Tuning a nanobody against MlaD

The starting design was a 116-residue nanobody set against the strands and loops of MlaD, a protein that helps maintain outer membrane lipid asymmetry in Pseudomonadota. Nothing was measured in a lab: both the structures and the verdict on each swap came from computer predictions.

Target sequence: MLNGYKIKARFDNIGGLKVKAAVTMAGVRIGRVSDITFDTGKYQAVVTMDVDGRYKTLPTDTSATILTAGLLGEQYVGLEPGAEEEYLKEGDTIRLTQSAIVLEKLIGQFVTSFAAGESKSK

Starting nanobody: QVQLVESGGGLVQPGGRLRLSCAASGFAVETAKMQWYRQSPGTERELVAAITSILGLIDYGDSVKGRFTISRDNAKTTVYLEMNSLKPEDTATYYCSARVGDRGYWGRGTQVTVSS

Modelled complex:
């Protein structure tokens, strides 16, 4: 088996993502989060992922999204491949990222929208 | 047969607007990540915008943030790129792309030229 390789992704908000969280593609675990740091120059979280060396054809335009297993489960990284013919290599950074959907924020936004709409309909 | 056909390109003055369309066939657009790329002669292809499959999450290239908007109409099987505040550096051939199954698919492209 070939050794794994590291790729990085930058997020504005990683929610509750933790080191050792799963990295998946099509629901299959292909790696894990190996490091999380904060870049004070860009004010972003830098998530480093170890991808199993068996999975070396991830296009350079792969998207990384922080997802939650079930409704209240642990957070993980979901990868969705793009159409490029070139592949991510050791040390590459994924350009296309979507920050965590934080359940508490989503609930708050729904309550605020519902309250505003209900107030107007009276 | 998977097919992507771009349209809506043309010649426009700086500060102008265009709307590009990508008509998709052979798959449901909500099942694939849809992307817009652009390329000028002698340069590498540049990602402009992407919309993810089921959740429809959106991202843009740094050079177009705030000026371009990607959207998707699942019933019409079409992806759009609204381009506002166009600049000469936006001049390029614009391509729609998607991964369907184990293959990446690309349209033939539509030319956008921004010139005074």
């Amino acid at each position: 088996m070939l050794n794994g390789y590291k790729i990085k992704a930058r997020f504005d908000n990683i929610g509750g993502l933790k080191v050792k969280a799963a990295v998946t593609m099509a629901g299959v675990r292909i790696g894990r989060v190996s490091d999380i740091t904060f870049d004070t120059g860009k004010y972003q979280a830098v998530v480093t992922m170890d991808v199993d060396g068996r999975y070396k054809t991830l296009p350079t335009d792969t998207s990384a999204t922080i997802l939650t297993a079930g409704l209240l489960g642990e957070q993980y990284v979901g990868l969705e491949p793009g159409a490029e013919e070139e592949y991510l290599k050791e040390g590459d950074t994924i350009r296309l990222t979507q920050s965590a959907i934080v359940l508490e924020k989503l609930i708050g936004q729904f309550v605020t929208s519902f309250a505003a709409g209900e107030s107007k309909s009276k | 047969q998977v097919q992507l056909v771009e349209s809506g390109g043309g010649l426009v003055q700086p500060g102008g607007r265009l709307r590009l369309s990508c008509a998709a066939s052979g798959f449901a657009v909500e099942t694939a990540k849809m992307q817009w790329y652009r390329q000028s002669p002698g340069t590498e292809r540049e990602l402009v915008a992407a919309i993810t499959s089921i959740l429809g999450l959106i991202d843009y290239g740094d050079s177009v943030k705030g000026r371009f908007t990607i959207s998707r109409d699942n019933a019409k099987t079409t992806v759009y790129l609204e381009m506002n505040s166009l600049k000469p550096e936006d001049t390029a051939t614009y391509y729609c792309s998607a991964r369907v199954g184990d293959r990446g698919y690309w349209g033939r492209g539509t030319q956008v030229t921004v010139s005074s």

Numbering runs sequentially along each chain and follows no antibody scheme. From the binder's CDR1 loop, K33 reached target D61, S63 and E80. In CDR2, S53 hydrogen-bonded to target E80, while L57 and D59 lay along the target's L96 to Q98 strand. In CDR3, R99 rested on target P81 and G82. The framework joined in: Y37 hydrogen-bonded to target D61, R45 formed a salt bridge with target E84, L47 met target L96, and W106 covered target A83 and E84. Each mutant was built on the best design so far, called the reference, and compared with it.

1. Q35Y replaced a CDR1 glutamine that grazed target D61, G82 and A83. Honestly, the prediction looked like a big step backward. No reliable pose emerged, perhaps because the ring needed more room than this spot offered.

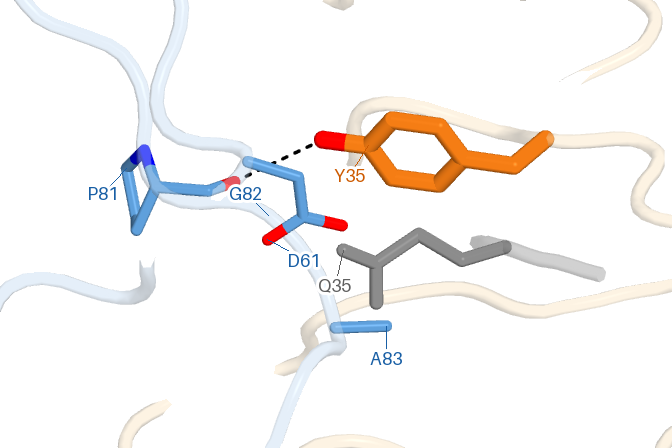
Q35Y beside target D61, P81, G82 and A83, with the old side chain gray, the new one orange and target residues blue. Here and below, any dashes link polar atoms that lie close in one sampled model; a bond that most other predictions lack is treated as absent in the text.

2. S53G+Y105S changed the serine whose backbone and side chain bonded to target E80, plus a CDR3 tyrosine that brushed target A83. In summary, predicted binding went sharply downward. The model could not place the binder with confidence. Losing the serine hydroxyl was a plausible cause, but the swaps were not tested separately.

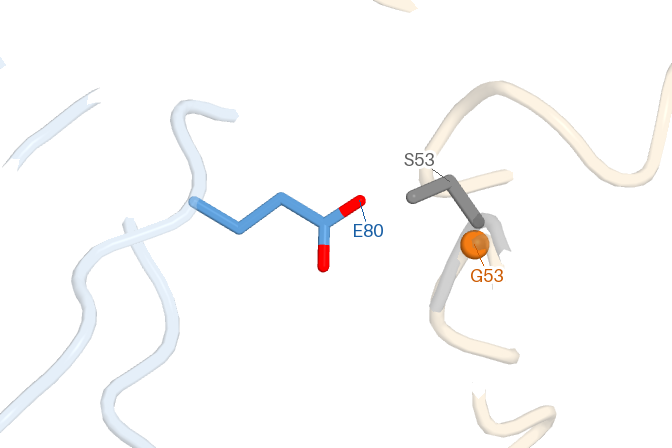
S53G beside target E80.

3. S53D put an acid in place of that same serine at target E80. Carrying it, the binder was expected to attach far less firmly. Its pose was uncertain, though repulsion between neighboring carboxylates would make sense.

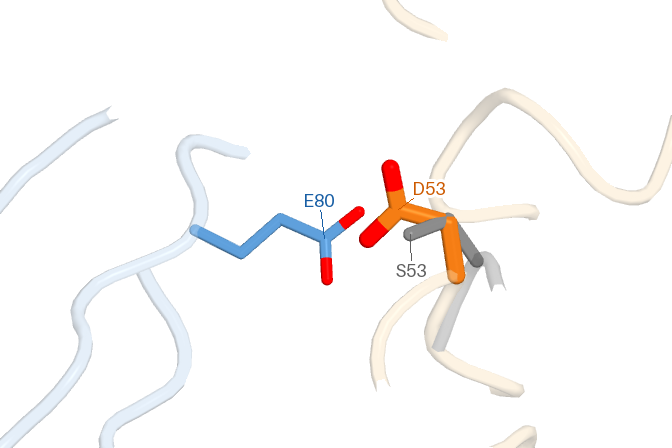
S53D laid onto the earlier design's pose, with target E80.

4. S53K instead traded the serine facing target E80 for a positive charge. This mutant looked like a major setback in the model, with no trustworthy pose. An opposite charge was not enough, suggesting that serine's small size and hydrogen-bond geometry mattered more.

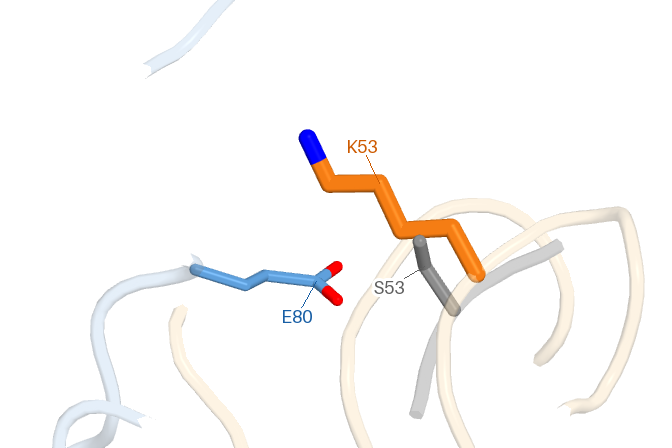
S53K beside target E80.

5. S97N enlarged a CDR3 serine that lightly touched target A83. The direction of predicted binding was steeply downward. There was no dependable pose to explain why, although the amide may have crowded the base of the loop.

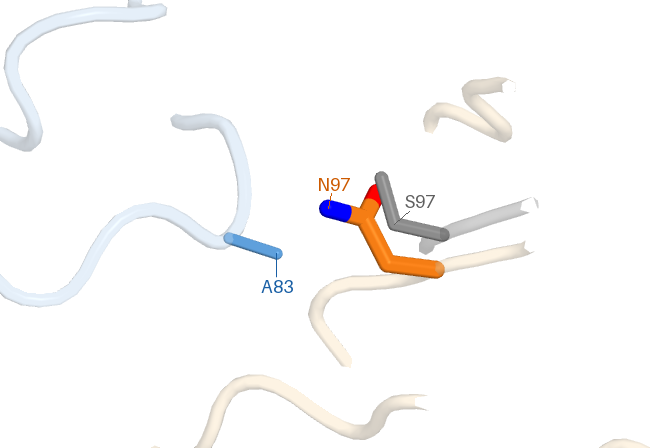
S97N beside target A83.

6. K33Y+R99Y replaced the lysine bonded to target S63 and the D61 and E80 backbones, along with the arginine lying on target P81 and G82. With both tyrosines, the binder was predicted to hold far less firmly. It found no convincing placement. Rigid rings may have fitted poorly where flexible chains had been, but neither swap could be blamed alone.

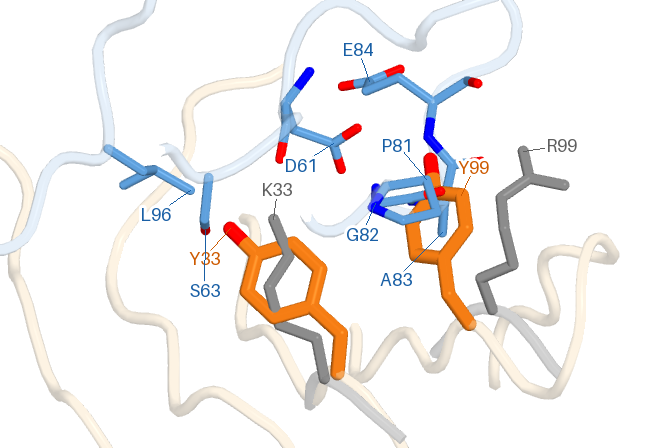
K33Y+R99Y laid onto the earlier design's pose, with target D61, S63, P81, G82, A83, E84 and L96.

7. R99W changed only the arginine, which leaned on target P81 and G82 and hydrogen-bonded to the G82 backbone. Frankly, it looked like a large computed loss. The pose was unresolved, and tryptophan probably could not copy arginine's flexible reach to that backbone.

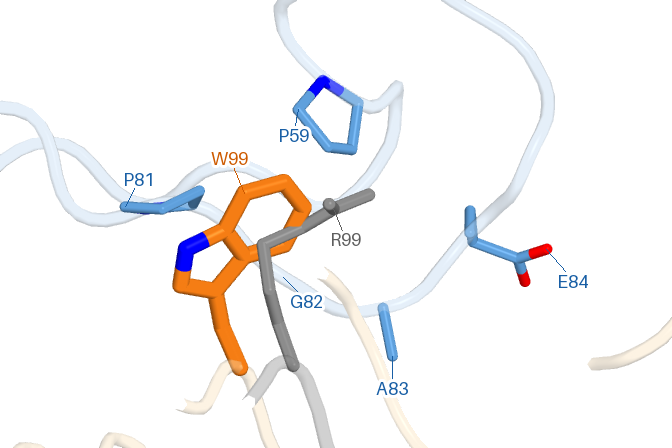
R99W beside target P59, P81, G82, A83 and E84.

8. R99A trimmed the same arginine, over target P81 and G82, to a methyl group. In short, predicted binding fell, though less than with tryptophan. Again no pose was reliable. Losing arginine's contacts seemed costly, and adding a bulky ring seemed to compound the cost.

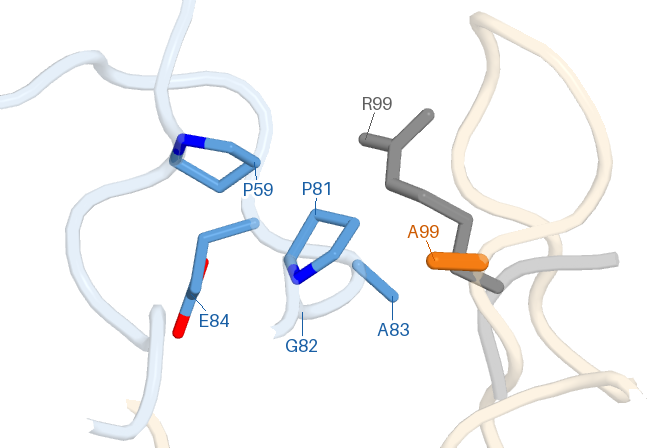
R99A beside target P59, P81, G82, A83 and E84.

9. K33M put a neutral chain in place of the lysine hydrogen-bonded to target D61, S63 and E80. Carrying K33M, the binder was predicted to attach more firmly, and it became the reference. M33 nestled against target S63, E80 and L96, with its backbone bonded to E80. Binder Q35 also gained hydrogen bonds to target D61 and the A83 backbone. Methionine likely kept lysine's slender packing without the cost of burying a charge.

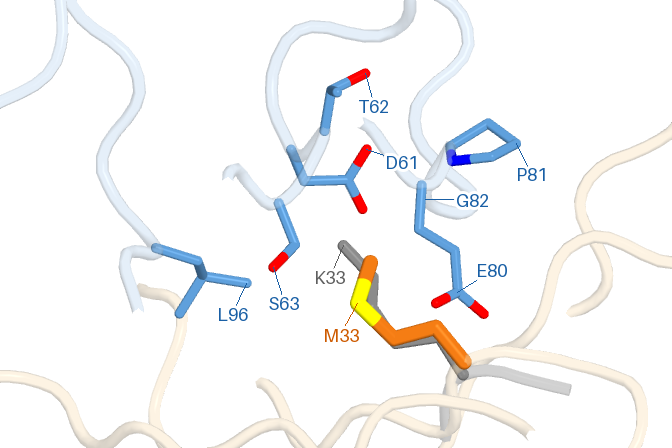
K33M among target D61, T62, S63, E80, P81, G82 and L96.

10. L55G removed a CDR2 side chain that skimmed target L67. This looked like an improvement in the model and was carried forward. G55 made no lasting target contact. Binder Y37 gained a hydrogen bond to target E84 but stopped packing against D61, while binder A50 lost its packing on target L96 and binder D59 its bond to target T97. These contacts did not clearly explain the gain, though glycine may have let the loop relax.

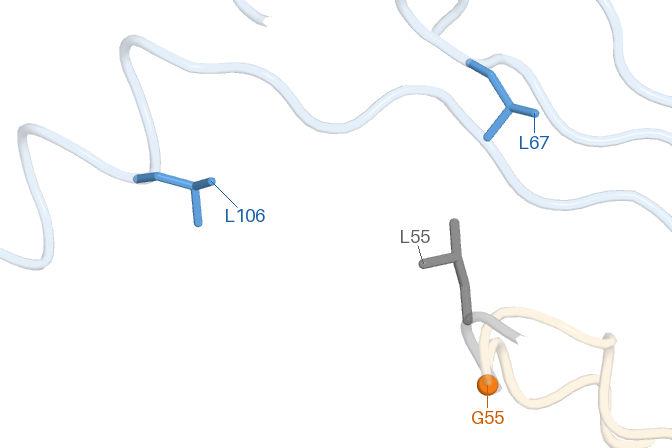
L55G beside target L67 and L106.

11. Y105L exchanged the CDR3 tyrosine that brushed target A83 for leucine. The net change in predicted binding was about nil, so the reference stayed. Leucine touched A83 just as faintly, and binder R99 lost its packing on target P59. The aromatic ring apparently contributed little.

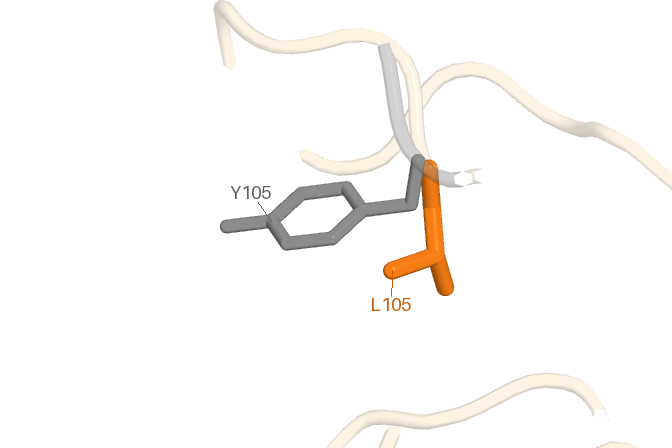
Y105L, with no target residue close enough to be drawn.

12. Q35H replaced the glutamine sitting lightly against target D61, G82 and A83. With histidine there, the binder was expected to attach much less firmly. H35 pressed on target G82, and binder I58 picked up target Q98. The added packing did not pay, perhaps because a ring could not reproduce the hydrogen bonds available to glutamine.

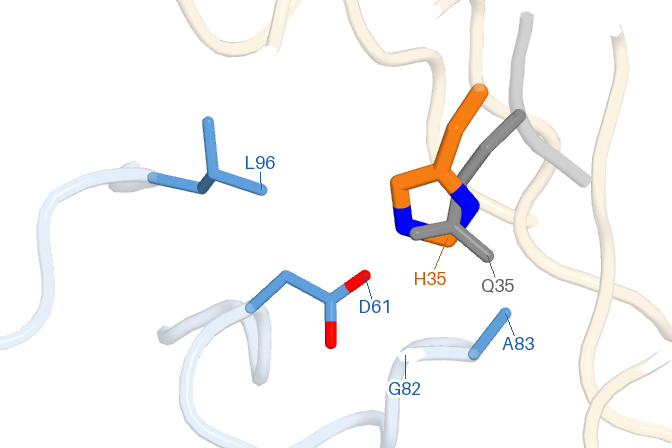
Q35H beside target D61, G82, A83 and L96.

13. Q35R put a long, charged chain at the same spot near target D61, G82 and A83. Honestly, the prediction looked far worse, and it gave no credible pose. Together with tyrosine and histidine, this suggested a tight polar space suited to glutamine.

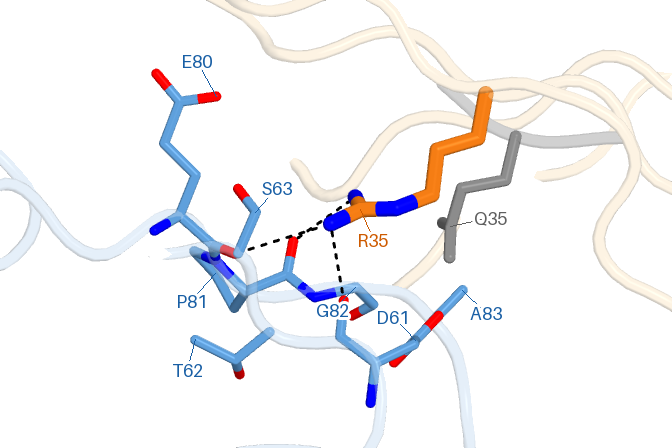
Q35R among target D61, T62, S63, E80, P81, G82 and A83.

14. A98G removed a CDR3 methyl group from a residue that grazed target A83. Overall, predicted binding stayed about level, and the swap was not kept. G98 still hardly met A83, while binder M33 regained a contact with target L96 that the reference had lost. The methyl seemed dispensable.

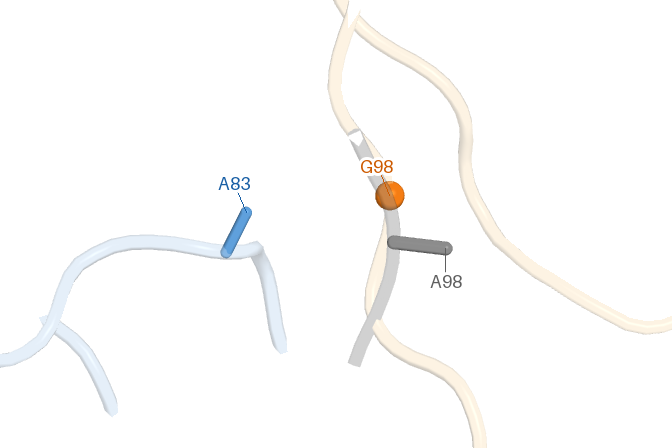
A98G beside target A83.

15. M33R replaced the methionine resting on target S63 and E80. Carrying arginine, the binder was predicted to hold far less firmly. R33 hydrogen-bonded to target S63 and the D61 and E80 backbones, much as lysine had, and binder R99 lost its contact with target P59. Those bonds probably could not repay the burial of a bulkier charged group.

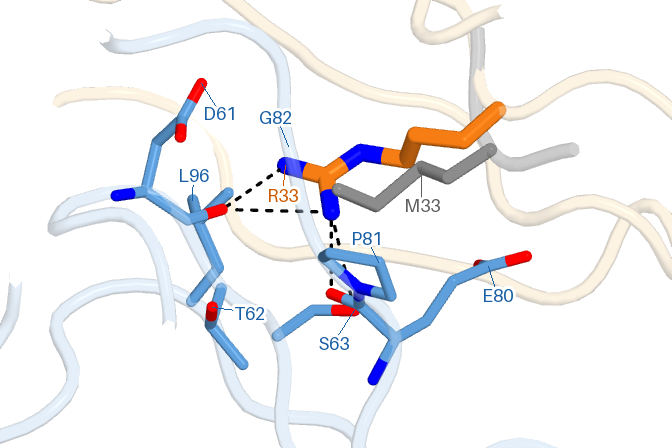
M33R among target D61, T62, S63, E80, P81, G82 and L96.

16. G56L+I58G changed a CDR2 glycine that skimmed target Q98 and an isoleucine that lay on target L96. The mutant looked like a step forward in the model and became the reference. L56 settled against target Q98, G58 had no stable target contact, and binder A50 and T52 gained packing on target L96 and E80, respectively. Shifting bulk along the loop may have seated it better, but neither swap could take the credit alone.

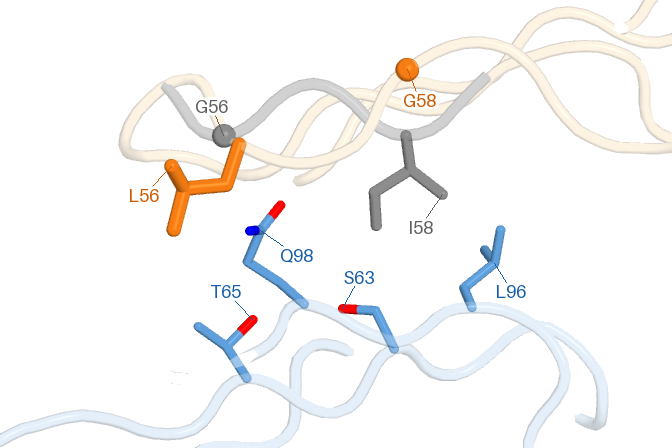
G56L+I58G beside target S63, T65, L96 and Q98.

The best design overall carried K33M+L55G+G56L+I58G. It was predicted to bind far better than the start, with a confidently modelled interface.

Final nanobody: QVQLVESGGGLVQPGGRLRLSCAASGFAVETAMMQWYRQSPGTERELVAAITSIGLLGDYGDSVKGRFTISRDNAKTTVYLEMNSLKPEDTATYYCSARVGDRGYWGRGTQVTVSS

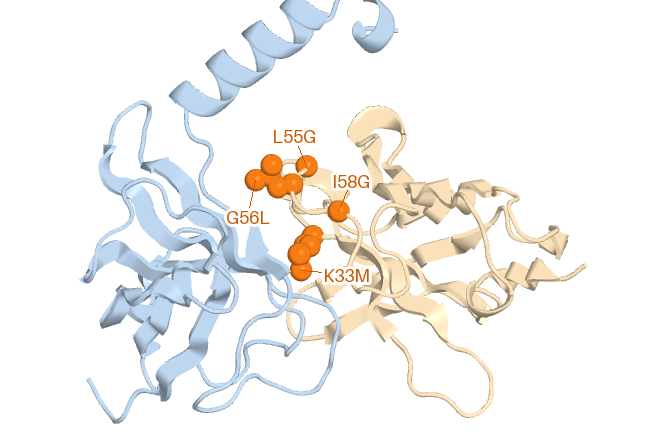
The whole final complex, with the target pale blue, the binder pale orange and side chains that differ from the start as orange spheres.

Against this target, the predictions favored a slim, neutral methionine at binder position 33, over target S63 and E80. Around it they favored specific polar side chains: a small serine at 53 for target E80, glutamine at 35 for the target A83 backbone, and arginine at 99 to lie on target P59 and P81 and bond to the G82 and E84 backbones.

In CDR2, they favored glycine at 55 and the pairing of leucine at 56 with glycine at 58. This left binder L47, A50, L56, L57 and Y60 as a largely hydrophobic surface along target R95 to Q98. Binder Y37 and W106 also held the target's loops, though neither was varied, while positions 98 and 105 tolerated glycine and leucine, respectively. The predictions argued against positive charge at 33, rings or arginine at 35, either charge at 53, asparagine at 97, and giving up the arginine at 99.